# Side-chain replacements in an antibody Fv against a PadR regulator

## The starting design

The starting design was an antibody Fv that sat across a helix and the neighboring strands of its target, a bacterial transcription regulator PadR N-terminal domain-containing protein. All structures and binding outcomes were computed, not measured.

Target: MELRGHLDLMLLSSLRQLGSAHGYAIIVALRDGSDGVFDLPEGTVYPALHRLERAGLVNSDWDTSGARRRRVYRLTTDGTAALAAKQREWHAFAHGMRALIAPTASEGLA

Starting design: VH: QITLKESGPTLVKPTQTLTLTCTFSGFSLDEGEVYLSWIRQPPGKALEWLALIFGSDYIANNPSLKSRLTVTKDTSKNQVVLTMTNMDPVDTATYYCARYDYDTGDDYWGQGTLVTVSS VL: DIQMTQSPSSLSTSVGDRVTITCRASQGIRNKLAWYQQKPGKAPKLLIYEASFLQSGVASRFSGSGSGTDFTFTISSLQPEDVATYFCQQYQKEPETFGQGTKLEIK

This is the structural model for those sequences.
Amino acid sequence: MELRGHLDLMLLSSLRQLGSAHGYAIIVALRDGSDGVFDLPEGTVYPALHRLERAGLVNSDWDTSGARRRRVYRLTTDGTAALAAKQREWHAFAHGMRALIAPTASEGLA
Amino acid sequence: QITLKESGPTLVKPTQTLTLTCTFSGFSLDEGEVYLSWIRQPPGKALEWLALIFGSDYIANNPSLKSRLTVTKDTSKNQVVLTMTNMDPVDTATYYCARYDYDTGDDYWGQGTLVTVSS
Amino acid sequence: DIQMTQSPSSLSTSVGDRVTITCRASQGIRNKLAWYQQKPGKAPKLLIYEASFLQSGVASRFSGSGSGTDFTFTISSLQPEDVATYFCQQYQKEPETFGQGTKLEIK
């Protein structure tokens, strides 16, 4: 599967679920939430978070409450809208793929 | 040690195309959380953001320059190239490339190169 | 585009004085604001990022505060080496934009 084309959707979805999170927490959430399928390195995740921030889809701030400061990310209003659009596109694609490759069962009709 | 240096012509005639190269060392654009920007400063005036390149494939240009700007990179040569078409005397400025590490806050600028646009 | 209105445009004051420069954004930029110092013939030097974080190696007499649209840069006790032009920059939204600068001089 081409992860590059879906990385934004995965990151925005994780932030919606977490509310706000530092980058390592997002990496863990992707891995655990996918049963290890999406085990992404920091070198992939952090640059993508920066792209999303420059696009206005996420914001970040330093959290200095711990022993070492950490950057915490969260969705913006535009990010929430973009997530909804990407989810719609993904659901349409997944529905078409299920219909195309599924043998004959009506299971998972959604 | 991180360094950046701008190189290219210092005198350009109106309507010509400017090509500037930022040669850098001590980091890679494909690693970490670093931004490389082109910024210019007309004599005695405010800084103007021209473009930014980030990661492997994010490039943003200042929309006020319309389609005059192109930014390309060659990470194997540690270079980023700015091309600006249809130069005009109002484009006379010192052109800087600058690096910002979003994770650490570290900031590095080249020395700048003055480009004069006149006939 | 987000306009950055910086005030004052120039300031002349004495060594040891407290210096205050303000920057106002035409739209909310949260804390995505930087302050730069620029001396003649030199590239800008980052002093403050994310409105209030002091860059490594920068003297503690420099500080920044604010969020949203209104930001303040302060030098608690002006030193002779602080003669320069100071700029704010927003990086919340593209295109990034700079204030017009404040030229700081010593009487």
């Amino acid at each position: 599967m081409e992860l590059r084309g879906h990385l934004d959707l995965m990151l925005l979805s994780s932030l919606r679920q977490l509310g706000s999170a530092h980058g390592y927490a997002i990496i863990v959430a992707l891995r655990d939430g996918s049963d290890g399928v999406f085990d992404l390195p920091e070198g992939t995740v952090y640059p993508a978070l920066h792209r999303l921030e420059r696009a206005g889809l996420v914001n970040s701030d330093w959290d200095t409450s711990g022993a070492r400061r950490r950057r915490v990310y969260r969705l913006t209003t535009d990010g929430t809208a973009a997530l909804a659009a990407k989810q719609r596109e993904w659901h349409a694609f997944a529905h078409g793929m299920r219909a195309l490759i599924a043998p004959t069962a009506s299971e998972g009709l959604a | 040690q991180i360094t950046l240096k701008e190189s290219g012509p210092t005198l350009v005639k109106p309507t010509q195309t400017l090509t500037l190269t930022c040669t850098f060392s001590g980091f890679s654009l494909d690693e970490g959380e670093v931004y490389l920007s082109w910024i210019r400063q007309p004599p005695g005036k405010a800084l103007e953001w021209l473009a930014l390149i980030f990661g492997s494939d994010y490039i943003a240009n200042n929309p006020s320059l319309k389609s005059r700007l192109t930014v390309t990179k060659d990470t194997s040569k540690n270079q980023v190239v700015l091309t600006m078409t249809n130069m005009d005397p109002v484009d006379t400025a010192t052109y800087y490339c600058a690096r910002y590490d979003y994770d650490t806050g570290d900031d590095y600028w080249g020395q700048g190169t003055l480009v004069t646009v006149s006939s | 585009d987000i306009q950055m209105t910086q005030s004052p445009s120039s300031l002349s004051t004495s060594v040891g004085d407290r210096v205050t420069i303000t920057c106002r954004a035409s739209q909310g930029i949260r804390n995505k604001l930087a302050w730069y110092q620029q001396k003649p013939g030199k590239a800008p030097k980052l002093l403050i990022y994310e409105a209030s974080f002091l860059q490594s190696g920068v003297a503690s007499r420099f500080s920044g505060s604010g969020s949203g649209t209104d930001f303040t840069f302060t030098i608690s006790s002006l030193q002779p080496e602080d003669v320069a032009t100071y700029f704010c920059q927003q990086y919340q939204k593209e295109p990034e934009t700079f204030g017009q600068g404040t030229k700081l001089e010593i009487k």

With each chain numbered sequentially, heavy-chain E33, F54 and Y58 lay along the target helix between Y46 and R54, while heavy-chain Y102 bridged helix and strands. The light chain covered target N59 to T64 and formed salt bridges to R54 through its E94 and E96.

## The strand face and the helix

Round 1 combined light-chain K to N at position 32 and F to L at position 53. K32 had bonded to target E53 and the S60 backbone, and F53 had rested against W62 and T64. Versus the starting design, the pair was predicted to bind far worse. No reliable pose emerged, and this round could not separate their effects.

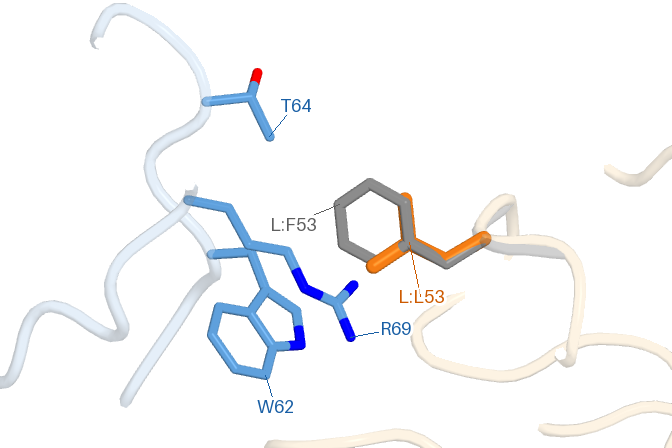
Light-chain F to L at position 53, overlaid on the earlier pose, with the old side chain gray, the new one orange and target W62, T64 and R69 blue. Each close-up shows one of several predicted models, with close polar atoms joined by dashes; the description keeps to bonds found in a majority of the models.

Round 2 tried heavy-chain D to S at position 103, where the aspartate grazed target W62 and R69. Once it was made, the modelled interaction was undermined. The pose was uncertain, and such faint contacts did not explain the loss.

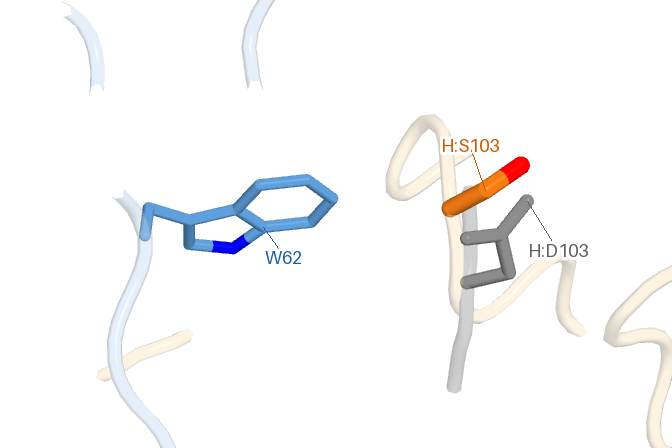
Heavy-chain D to S at position 103, beside target W62.

Round 3 paired heavy-chain F to L at position 54 with D to E at position 57. F54 had packed against target P47, H50 and R51, whereas D57 had no lasting contact. The pair probably improved binding in the model, and both were carried forward. L54 kept P47 and H50, and E57 remained unengaged. Heavy-chain G32, E33 and Y35 gained hydrogen bonds to target E42, Y73 and H50, respectively, although E33 left H50 and Y35 left R54. The heavy chain had apparently resettled on the helix.

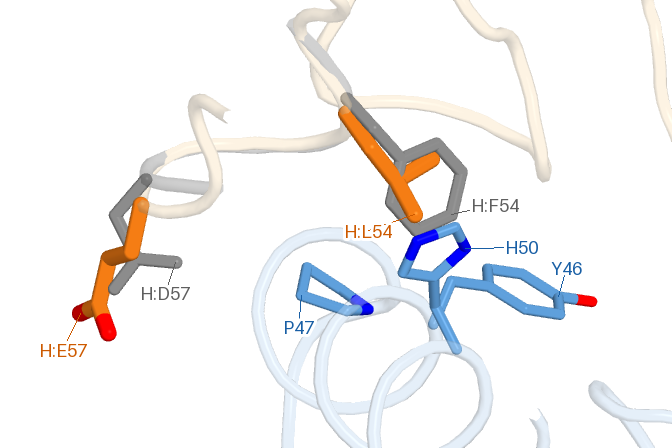
Heavy-chain F to L at position 54 and D to E at position 57, with target Y46, P47 and H50 and the old binder overlaid on the new pose.

Round 4 isolated light-chain F to L at position 53, against target W62 and T64. With this replacement, the target was expected to find the Fv a far looser partner than the best design so far. No dependable pose remained, suggesting that W62 needed a broad aromatic neighbor.

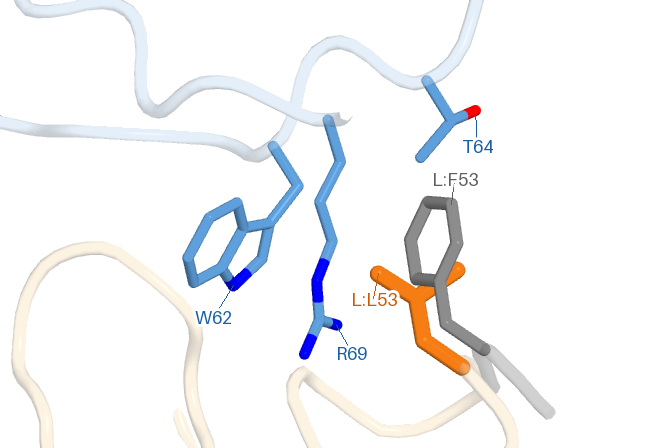
Light-chain F to L at position 53, near target W62, T64 and R69.

Round 5 made heavy-chain L to F at position 54, where leucine touched target P47 and H50. What this produced was weaker predicted binding. Phenylalanine kept both contacts, but the three hydrogen bonds from round 3 disappeared. Since heavy-chain E57 remained, the comparison favored leucine itself, perhaps because its smaller size let the adjacent loop settle.

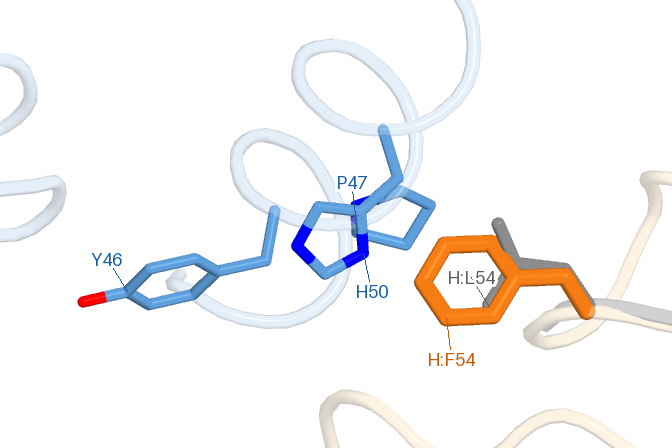
Heavy-chain L to F at position 54, near target Y46, P47 and H50, with the old binder overlaid on the new pose.

## Around target R71 and the start of the helix

Round 6 introduced heavy-chain Y to Q at position 102. The tyrosine had hydrogen-bonded to target E53 and S60 and lain against E53 and R71. Versus the best design so far, the variant was predicted to bind far worse and could not be placed reliably. Glutamine presumably lacked the ring's reach and packing surface.

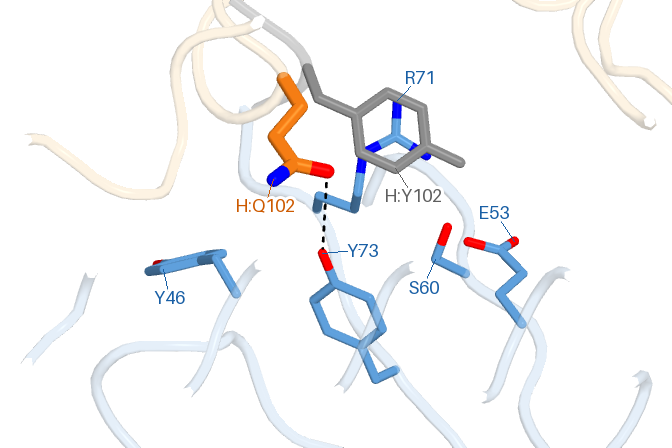
Heavy-chain Y to Q at position 102, among target E53, S60, R71 and Y73.

Round 7 made heavy-chain G to Y at position 55, which had just brushed target G43 and P47. With tyrosine in place, the computed interaction was severely undermined, leaving no clear pose. The ring likely crowded the helix or distorted a turn that required glycine.

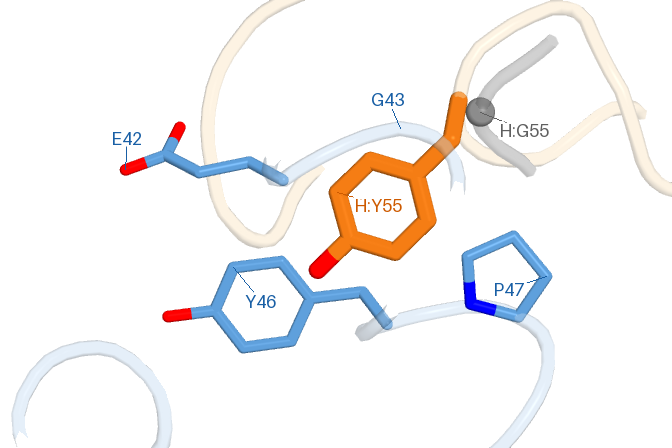
Heavy-chain G to Y at position 55, overlaid on the earlier pose near target E42, G43, Y46 and P47.

Round 8 tested light-chain E to H at position 50. The glutamate had touched target W62 and formed a salt bridge with R71, close to the like-charged D61. The prediction indicated greatly impaired binding, without a settled pose. Pairing with R71 seemed to matter more than relieving repulsion from D61.

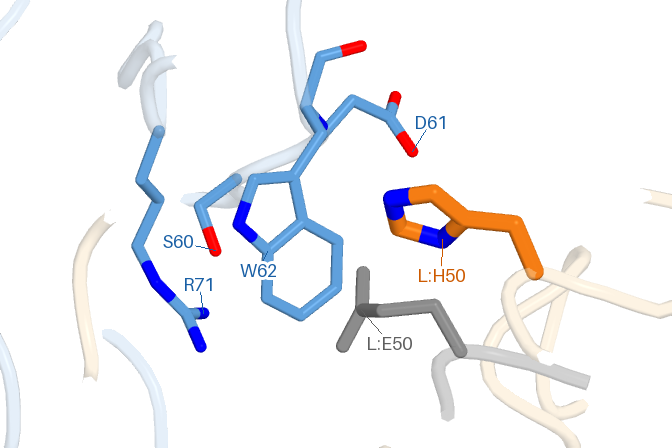
Light-chain E to H at position 50, facing target S60, D61, W62 and R71.

Round 9 made heavy-chain E to V at position 33, which had packed against target Y46 and hydrogen-bonded to Y73. The target was expected to find this variant a looser partner. Valine retained Y46 but could not bond to Y73, a plausible cause, though contacts elsewhere also shifted.

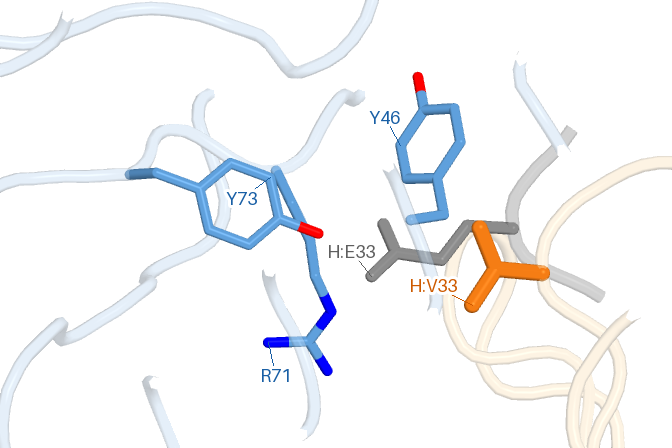
Heavy-chain E to V at position 33, near target Y46, R71 and Y73.

Round 10 tried light-chain K to S at position 32, where lysine bonded to the target S60 backbone near the positive R71. The result was much weaker predicted binding and no trustworthy pose. Serine removed a like charge but was probably too short to reach S60.

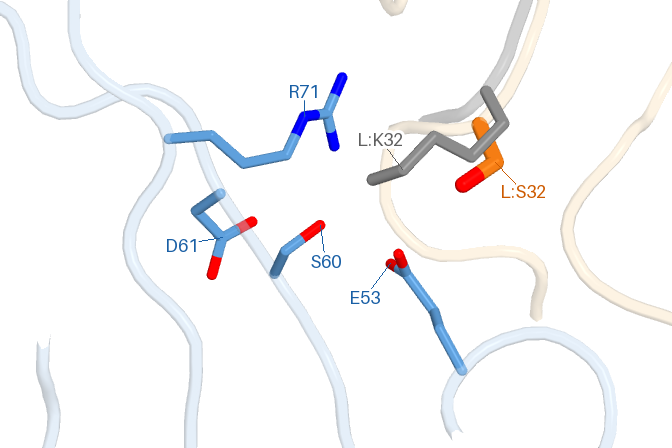
Light-chain K to S at position 32, facing target E53, S60, D61 and R71.

Round 11 combined heavy-chain S to A at position 56 and Y to F at position 102. S56 had bonded to the target G43 backbone, and Y102 to E53 and S60. Against the best design so far, the pair bound far worse in the model, with an unresolved pose. Each replacement removed a hydroxyl, so either or both could have been responsible.

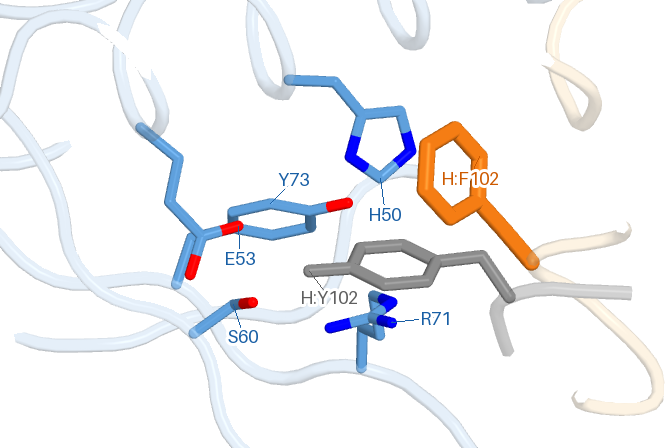
Heavy-chain Y to F at position 102, among target H50, E53, S60 and R71.

Round 12 revisited heavy-chain D to S at position 103, where aspartate now bonded to the target R71 backbone. Once it was replaced, the predicted interaction weakened. Serine only skimmed W62, and new salt bridges elsewhere apparently did not offset the lost bond and packing.

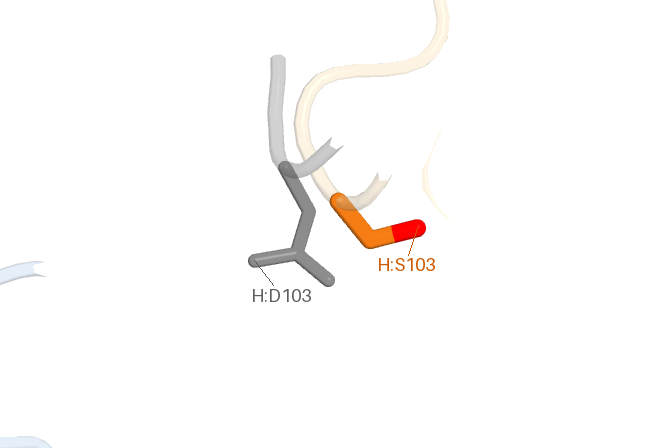
Heavy-chain D to S at position 103, with the old binder overlaid on the new pose.

## The helix face at target H50, E53 and R54

Round 13 made heavy-chain Y to L at position 35, which had both packed against and hydrogen-bonded to target H50. This probably impaired binding greatly, as modelled, and gave no reliable pose. Leucine, shorter and nonpolar, likely could not fill that double role.

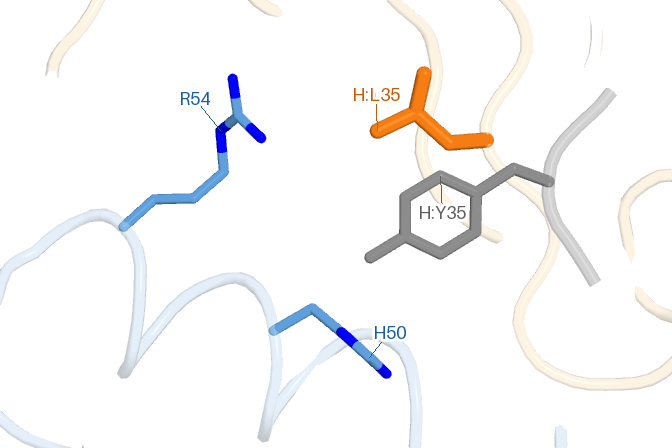
Heavy-chain Y to L at position 35, beside target H50 and R54.

Round 14 tested light-chain K to W at position 32, the lysine bonded to the target S60 backbone. The Fv was predicted to become a far looser partner, with no definite placement. Since both small and bulky replacements fared badly, lysine's long, flexible, charged side chain appeared important.

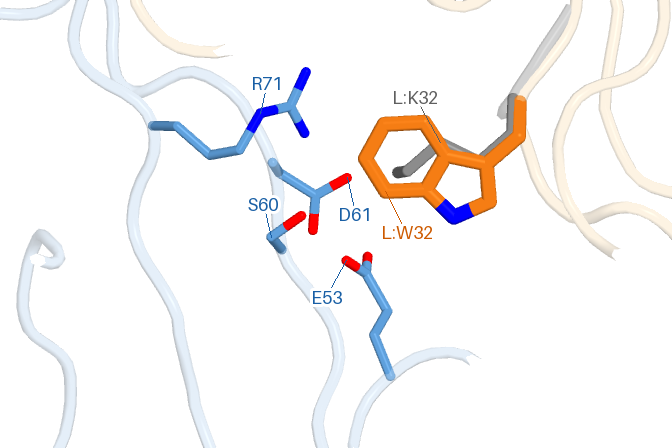
Light-chain K to W at position 32, overlaid on the earlier pose near target E53, S60, D61 and R71.

Round 15 introduced light-chain E to T at position 94, which had formed a salt bridge with target R54 and a hydrogen bond with H50. What followed was much weaker computed binding and an uncertain pose. Short, neutral threonine presumably could not hold the arginine.

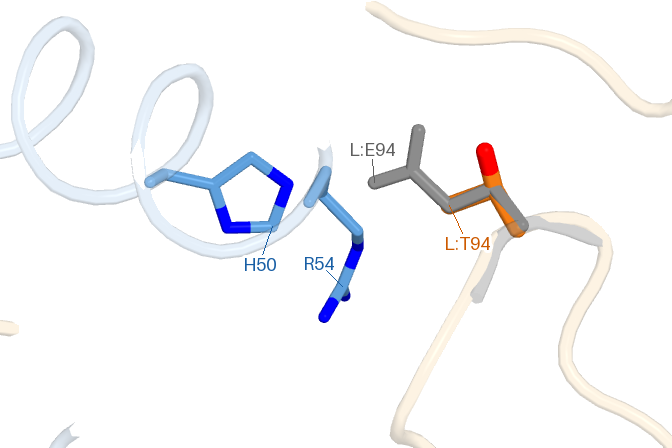
Light-chain E to T at position 94, overlaid on the earlier pose beside target H50 and R54.

Round 16 made light-chain Q to K at position 92, whose backbone had bonded to target R54. Versus the best design so far, the variant was predicted to bind better and was kept. K92 lost that bond and only grazed target E53, while heavy-chain E33 gained packing against target Y73. Attraction to E53 may have helped, but the contacts left the reason unclear.

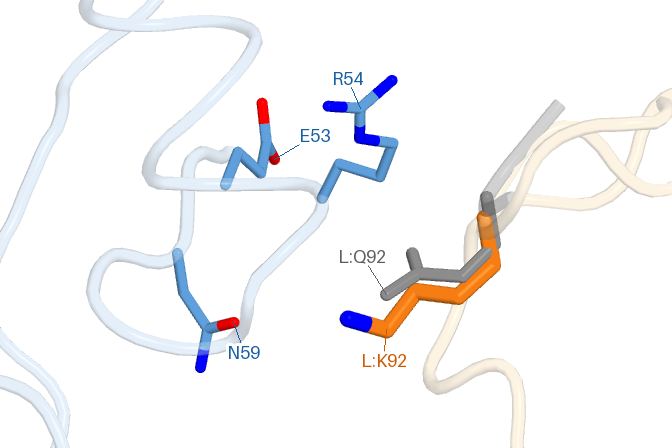
Light-chain Q to K at position 92, near target E53, R54 and N59.

## The edge at target W62 and R69

Round 17 tried light-chain Y to M at position 49, a framework site resting against target W62. Once it was made, the modelled interaction strengthened, and methionine was carried forward. M49 still touched W62. Its flexibility may have improved the fit, though no new contact explained the gain.

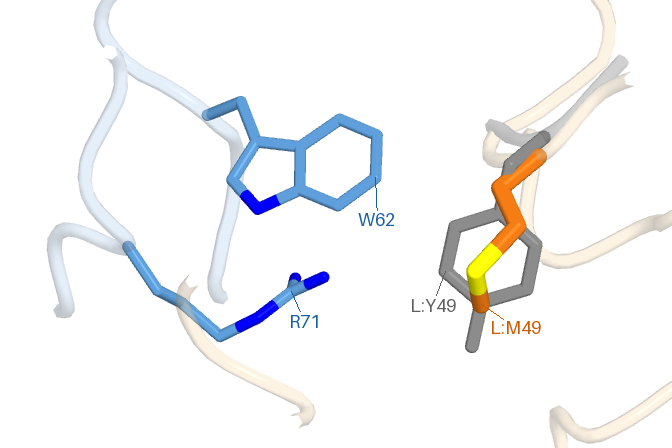
Light-chain Y to M at position 49, beside target W62 and R71.

Round 18 made light-chain Q to D at position 55, which had hydrogen-bonded to target R69. This probably made no difference to predicted binding, and glutamine was retained. D55 had no persistent contact, while heavy-chain S56 gained a backbone bond to target G43. The R69 bond seemed either dispensable or compensated.

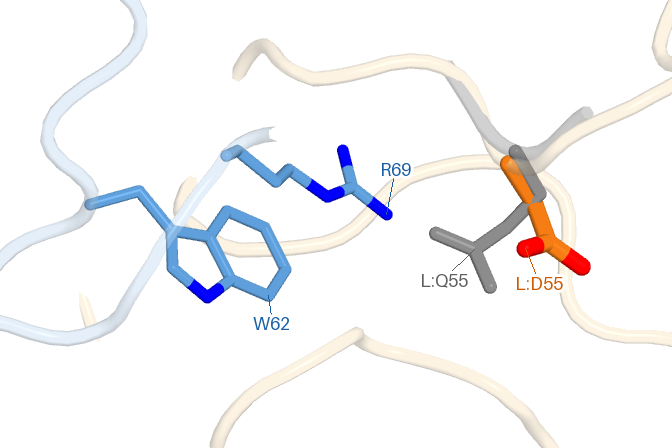
Light-chain Q to D at position 55, near target W62 and R69.

## The whole interface

The best design overall came from round 17 and was predicted to bind far better than the start, in a well-defined pose. It carried heavy-chain L54 and E57 and light-chain M49 and K92, although E57 was never tested alone.

Final design: VH: QITLKESGPTLVKPTQTLTLTCTFSGFSLDEGEVYLSWIRQPPGKALEWLALILGSEYIANNPSLKSRLTVTKDTSKNQVVLTMTNMDPVDTATYYCARYDYDTGDDYWGQGTLVTVSS VL: DIQMTQSPSSLSTSVGDRVTITCRASQGIRNKLAWYQQKPGKAPKLLIMEASFLQSGVASRFSGSGSGTDFTFTISSLQPEDVATYFCQQYKKEPETFGQGTKLEIK

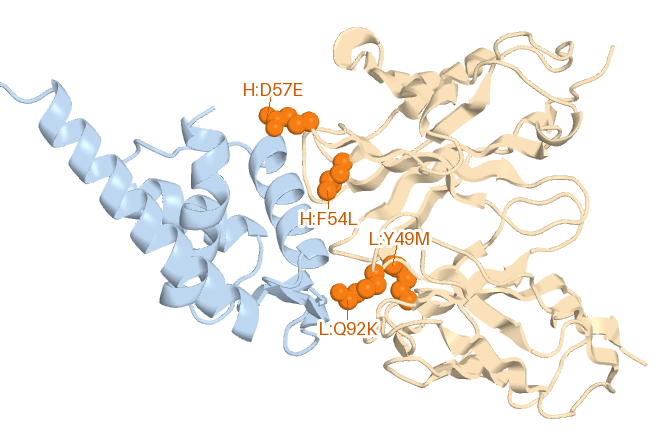
The final complex, with the target pale blue, the binder pale orange and side chains that differ from the start as orange spheres.

Along the helix, the predictions favored heavy-chain leucine over phenylalanine at 54, glycine at 55, and hydrogen-bonding Y35 and E33 for target H50 and Y73. They also favored light-chain glutamate at 94 for target R54, and lysine at 92.

Across the strands, they favored heavy-chain tyrosine at 102, linking target E53, S60 and R71, with aspartate at 103. The preferred light chain offered K32 to the target S60 backbone, acidic E50 to R71, and aromatic F53 and flexible M49 to W62. They argued against adding bulk at heavy-chain 54 or 55, removing the rings at heavy-chain 35 and 102 or light-chain 53, and sacrificing light-chain K32 or E50 merely because a like charge lay nearby.